# Minibinder mutants against an SOS-response transcriptional repressor

The starting design was an 84-residue minibinder that lay against a largely helical face of an SOS-response transcriptional repressor, using its first helix and first strand. All structures and binding effects here were computed, not measured, and may be mistaken.

Target sequence: MDGTKIIKKLLLEKDINTVELAKRLGCGTANLYNKYKRNNFSLNELEEIAAAVGCNLEITFSDKQGN

Starting design: SEEEEARFYDALMDVADEAEELFGVDIDFAEDSLIVRQNGKTAYIYSYDLSKLYAESKDPKELVNFIARKMKENGFDIEVIILQ

Co-folded model of the target and the binder:
Amino acid sequence: MDGTKIIKKLLLEKDINTVELAKRLGCGTANLYNKYKRNNFSLNELEEIAAAVGCNLEITFSDKQGN
Amino acid sequence: SEEEEARFYDALMDVADEAEELFGVDIDFAEDSLIVRQNGKTAYIYSYDLSKLYAESKDPKELVNFIARKMKENGFDIEVIILQ
């Protein structure tokens, strides 16, 4: 699961560039690009991003096929 | 503009990844510079200089070459590669 790729796809769908996202999050542009480069988004950070672009973050786990 | 700034930073992220691979360094983005680290050595490359070069050339390879030259000027142990 590649958080940077997921966020970039979401921004494209919402027509929001990364500089605007940094403004909405209240963080520096360089800081956000560092997180992209390191691909080190926490779940809390992903929730903040979802809120900033007007969507919900849902995480589901499913069992492997079994009995 | 925000769009031009975003295009520059998108290109710069790709350039930083390539430079790390080519030169064996670690690069972070600071507010006004790239922070380049190798074996305890640290150098700063102003984002303004990279932005100006990118605006003139529109060529990511020129940014990689610029980083290589700055690293050599700062005494990094790298093989300088001039991309064409």

Along the binder's helix, Glu2, Glu5 and Ala6 met target Asn17, Val19 and Lys23. Tyr9, Asp10 and Met13 covered target Thr29, Tyr33, Tyr36 and Lys37, while Asp17 and Glu20 formed salt bridges to Lys37. On the binder's strand, Asp26 and Asp28 paired with target Arg38, the Ile27 backbone hydrogen-bonded to Lys37 and Arg38, and Phe29 rested on target Ala30 and Tyr33.

Each mutant was made from, and compared with, the best design so far, called the reference. Mutations always refer to binder residues.

## Glu3 to Gln and Ala6 to Leu

Following Glu3 to Gln and Ala6 to Leu, the complex showed impaired predicted binding. Glu3 had only grazed target Asn17, whereas Ala6 had packed against it and made a backbone hydrogen bond to target Tyr33. The mutant could not be placed reliably. Leucine may have been too bulky there, though the two mutations were not separated.

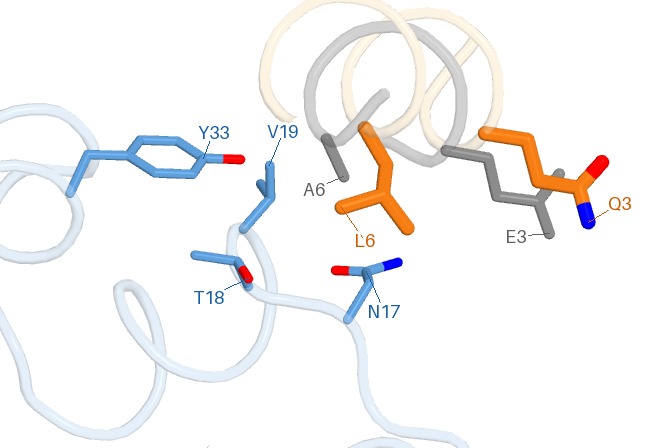
Ala6 to Leu and Glu3 to Gln near target Asn17, Thr18, Val19 and Tyr33, with old side chains gray, new ones orange and target residues blue. In every panel, a dashed line is a polar contact in that particular model; a bond that most other predictions lack is treated as absent in the text.

## Glu3 to Ile and Glu20 to Ala

Glu3 to Ile with Glu20 to Ala left the design a weaker predicted binder, with no dependable bound structure. Both mutations removed negative charge from the helix, and alanine could not keep Glu20's salt bridge to target Lys37. Either could have been responsible.

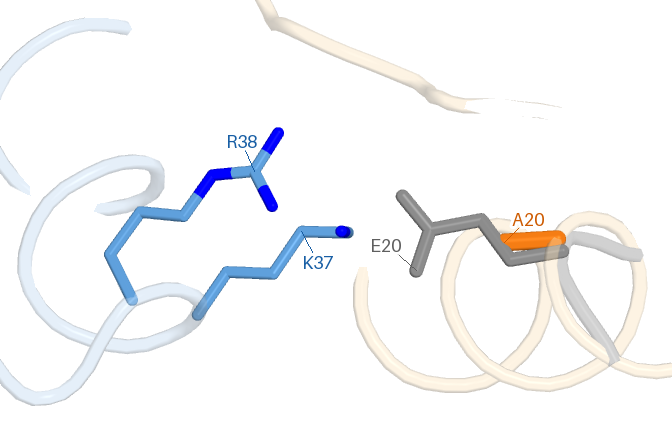
Glu20 to Ala near target Lys37 and Arg38, with the mutant laid onto the earlier design's pose.

## Glu5 to Arg and Met13 to Lys

Judged against the reference, Glu5 to Arg with Met13 to Lys diminished predicted binding. Glu5 had lain against target Val19, and Met13 against target Tyr36 and Lys37. The mutant's position was uncertain. Two new positive charges plausibly suited this lysine-rich surface poorly.

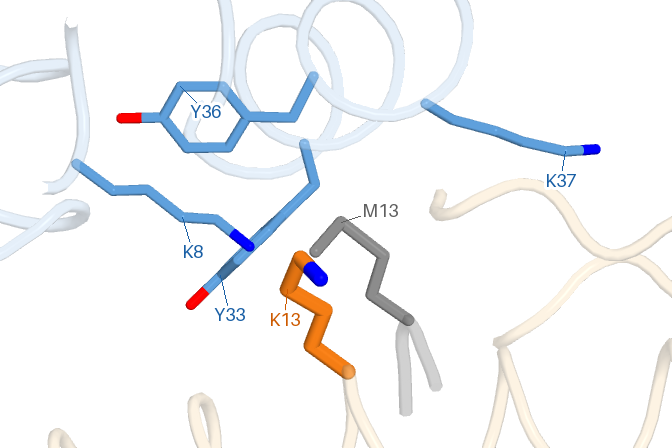
Met13 to Lys with target Lys8, Tyr33, Tyr36 and Lys37.

## Asp10 to His

Following Asp10 to His, modelled binding was impaired. Aspartate had hydrogen-bonded to target Tyr33, and with histidine no convincing complex emerged. A compact carboxylate is a good acceptor for a tyrosine hydroxyl, and the larger, mostly neutral ring probably could not reproduce that arrangement.

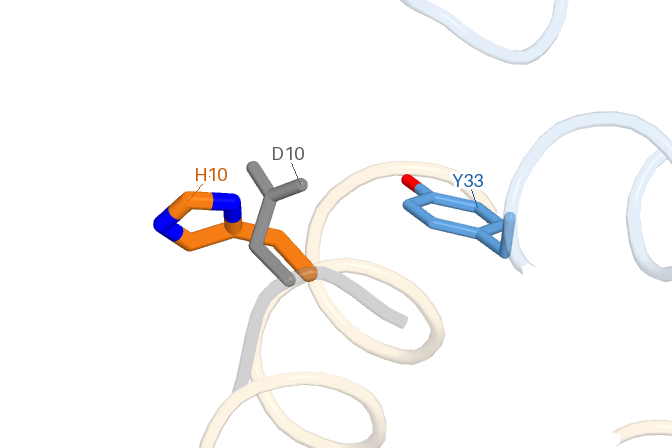
Asp10 to His beside target Tyr33.

## Met13 to Ala and Phe29 to Tyr

Met13 to Ala with Phe29 to Tyr left an about equally good binder in the predictions. Alanine lost methionine's reach to target Tyr36 and Lys37 and touched Tyr33 instead. Tyr29 kept the packing on target Ala30 and Tyr33 and the backbone hydrogen bond to Asn34, and also packed against Asn34. Binder Asp26 and Asp28 gained salt bridges to Lys37. Gains may have offset losses, and neither mutation was kept.

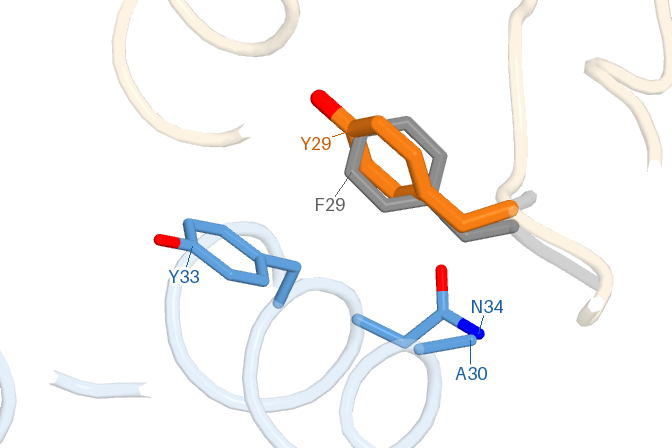
Phe29 to Tyr with target Ala30, Tyr33 and Asn34.

## Glu3 to Val and Phe29 to Leu

Against the reference, Glu3 to Val with Phe29 to Leu reduced predicted binding, and the binding mode became uncertain. Leucine is hydrophobic but lacks the flat ring that had covered target Ala30 and Tyr33, which may have mattered. However, this was the third weakened mutant to replace Glu3, so that residue could have counted despite its faint contact.

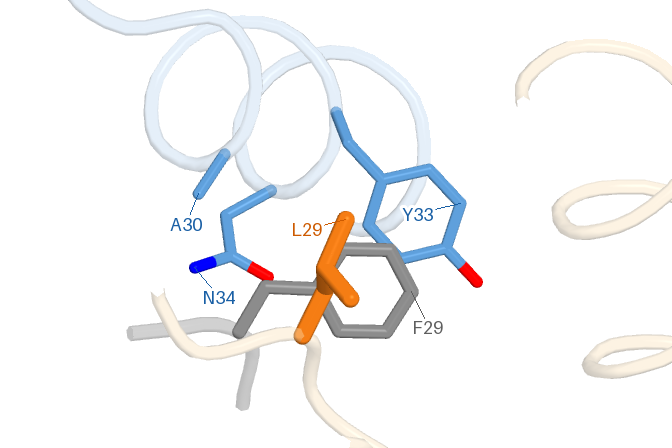
Phe29 to Leu with target Ala30, Tyr33 and Asn34.

## Glu2 to Pro and Asp28 to Met

Following Glu2 to Pro and Asp28 to Met, computed binding was essentially unchanged. Proline only brushed target Asn17 and Val19, giving up a salt bridge to Lys23 but also a likely repulsion from target Glu20. Met28 traded the salt bridge to target Arg38 for packing on Asn34. Binder Glu20 picked up Arg38, while Ile27 lost its backbone bond to Lys37. These exchanges apparently balanced, and the reference stayed.

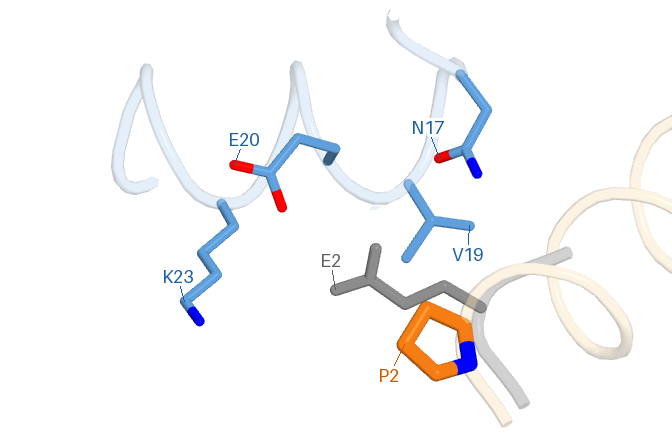
Glu2 to Pro near target Asn17, Val19, Glu20 and Lys23.

## Met13 to Leu

Met13 to Leu made the design a stronger predicted binder. Leucine kept the contacts with target Tyr36 and Lys37 and added Tyr33. Its branched, less flexible side chain probably fitted well between the two rings and the nonpolar stem of the lysine. This mutant became the reference.

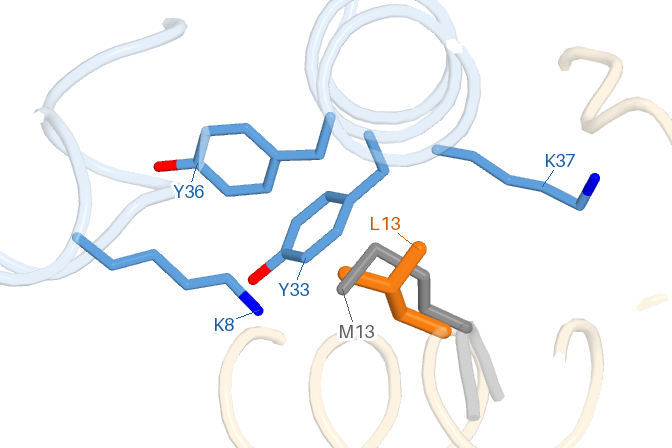
Met13 to Leu with target Lys8, Tyr33, Tyr36 and Lys37.

## Asp32 to Asn

Judged against the new reference, Asp32 to Asn improved predicted binding and was carried forward. Neither side chain at this loop position made lasting contact with the target. The only new interaction brought binder Arg37 close to target Arg38, a like-charge pairing, so the contacts did not explain the gain.

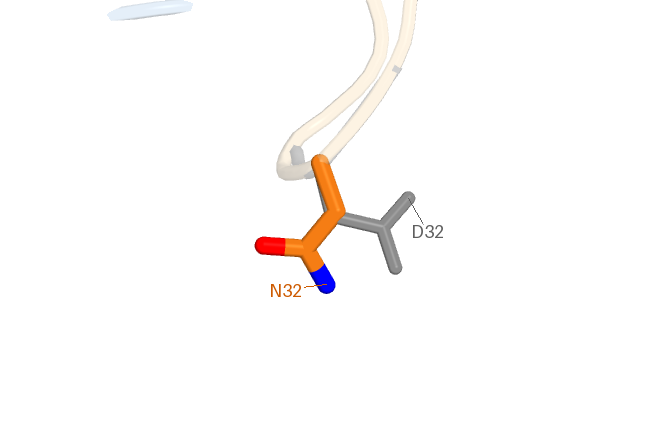
Asp32 to Asn, with no target residue near enough to be drawn.

## Glu20 to Asn

Following Glu20 to Asn, the complex showed about the same predicted binding. The salt bridge to target Lys37 disappeared, but binder Asp26 formed one instead, which may have compensated. Binder Ala6 exchanged packing on target Val19 for a backbone bond to Tyr33, and the strand lost hydrogen bonds to target Arg38 and Asn34. Glu20 thus looked dispensable on its own, though it stayed in the reference.

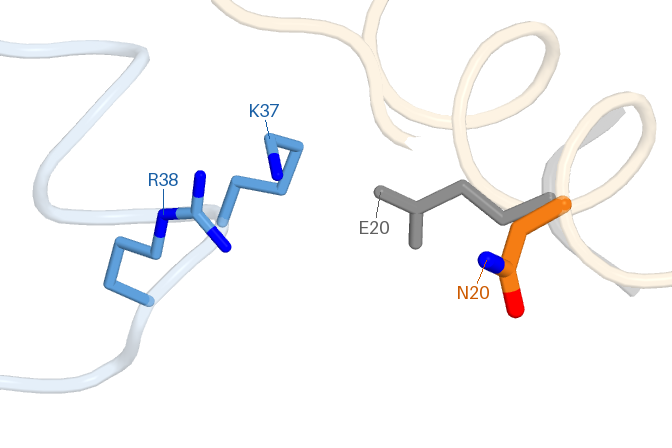
Glu20 to Asn near target Lys37 and Arg38.

## Ala16 to Val and Lys58 to Pro

Ala16 to Val with Lys58 to Pro gave a stronger binder by prediction, and both were kept. Valine on the helix touched target Lys37 less than alanine had, and loop position 58 stayed clear of the target. Binder Asp26 gained a salt bridge to Lys37, while Asp10's packing on Tyr33 and strand hydrogen bonds to Arg38 and Asn34 were lost. The contacts offered no clear explanation, although proline may have stiffened its loop.

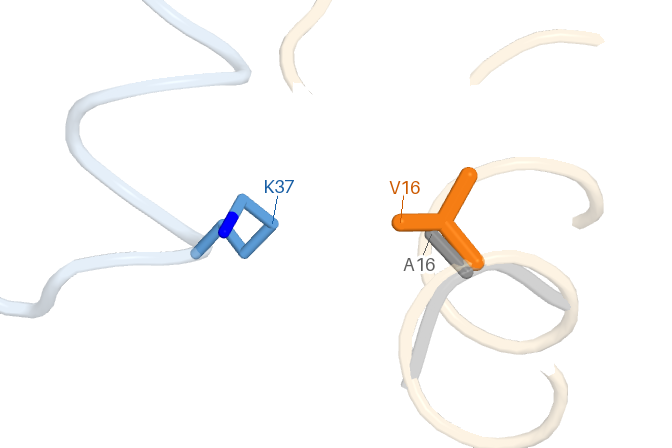
Ala16 to Val beside target Lys37.

## Phe76 to Leu

Relative to the reference, Phe76 to Leu greatly diminished predicted binding, leaving no trustworthy pose. This loop residue had made no persistent contact with the target, so the interface did not account for the loss. The ring may have supported the binder's own fold.

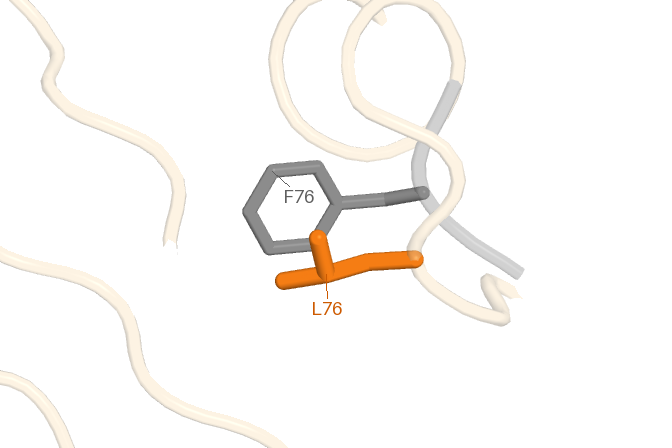
Phe76 to Leu, with no target residue near enough to be drawn.

## Asp17 to Met and Ala30 to Gly

Following Asp17 to Met and Ala30 to Gly, modelled binding improved, and this mutant became the reference. By then Asp17 was only skimming target Lys37, whereas methionine packed against it, probably along the lysine's hydrocarbon stem. Loop residue Gly30, like the alanine before it, scarcely touched target Ala30. Binder Glu2 also gained packing on target Asn17. Met17 offered the more visible explanation but was not tested alone.

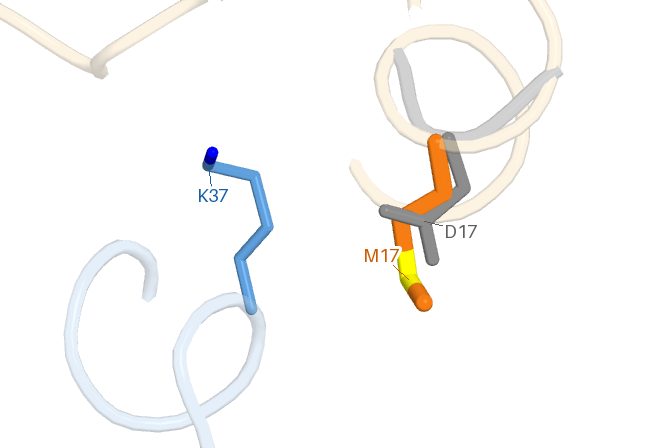
Asp17 to Met beside target Lys37.

## Leu13 to Lys and Gly30 to Asn

Leu13 to Lys with Gly30 to Asn left a far weaker predicted binder that could not be positioned with confidence. Lysine put a positive charge where leucine had nestled against target Tyr33, Tyr36 and Lys37, a likely mismatch that echoed the earlier Lys13 mutant. Asparagine at the lightly contacting position 30 may also have contributed.

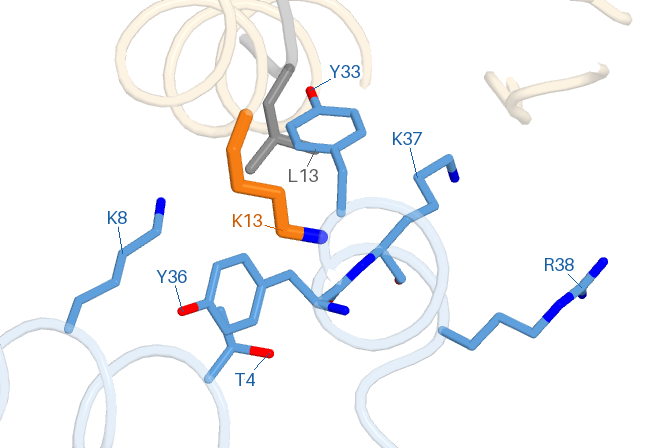
Leu13 to Lys with target Thr4, Lys8, Tyr33, Tyr36, Lys37 and Arg38.

## Asp26 to Glu and Asp59 to Ser

Judged against the reference, Asp26 to Glu with Asp59 to Ser made no appreciable change to predicted binding. Despite keeping the charge, the longer glutamate lost both salt bridges, to target Lys37 and Arg38. Loop position 59 remained out of contact, and binder Val16 packed against Lys37. The bridges seemed not to be essential in this combination, and the reference was retained.

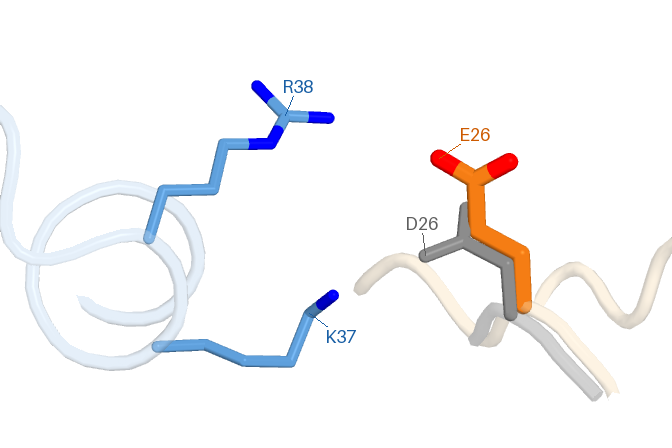
Asp26 to Glu near target Lys37 and Arg38.

## Phe29 to Asn

Following Phe29 to Asn, predicted binding was severely impaired and no reliable complex was obtained. Phenylalanine had packed on target Ala30, Tyr33 and Asn34, with its backbone bonded to Asn34. A small polar amide presumably could not cover that surface. With the tyrosine and leucine mutants, this suggested a preference for an aromatic ring.

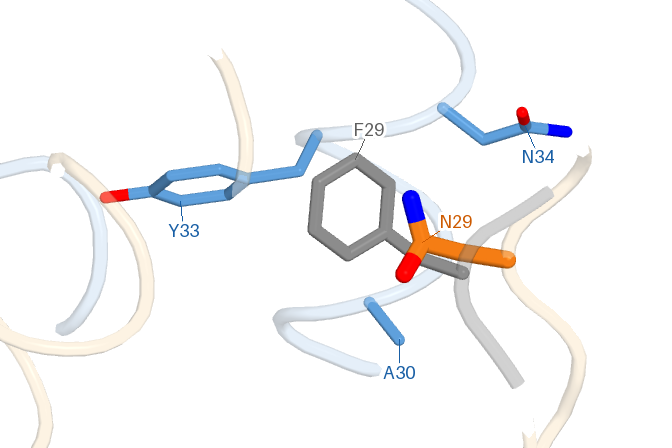
Phe29 to Asn with target Ala30, Tyr33 and Asn34.

## The resulting design and what the target favors

The best design carried Met13 to Leu, Ala16 to Val, Asp17 to Met, Ala30 to Gly, Asp32 to Asn and Lys58 to Pro. Its predicted binding was far better than the start's, and its interface was modelled with confidence.

Final design: SEEEEARFYDALLDVVMEAEELFGVDIDFGENSLIVRQNGKTAYIYSYDLSKLYAESPDPKELVNFIARKMKENGFDIEVIILQ

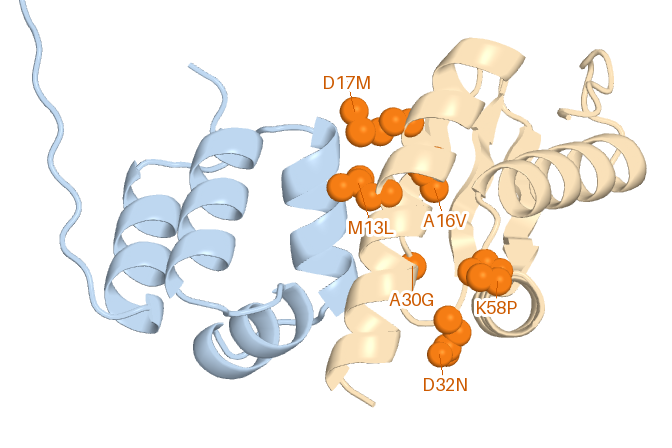
The whole final complex, with the target pale blue, the binder pale orange and side chains that differ from the start as orange spheres.

The predictions favored an interface built around target Tyr33 and Lys37. On the binder, that meant an aromatic ring at position 29, leucine at 13 and aspartate at 10 to hydrogen-bond to Tyr33. Tyr9 also packed on Tyr33 but was never varied. Methionine at 17 appeared to suit Lys37, and a small residue at 6 may be preferable, though both were tested only in pairs.

Acidic residues at binder positions 2, 20, 26 and 28 complemented target Lys23, Lys37 and Arg38, yet each was replaced in some mutant with little predicted cost. The predictions argued against a small polar residue at 29, histidine at 10 and leucine in place of Phe76, even though that residue lay off the interface. Less certainly, they also disfavored lysine at 13 and replacing Glu3.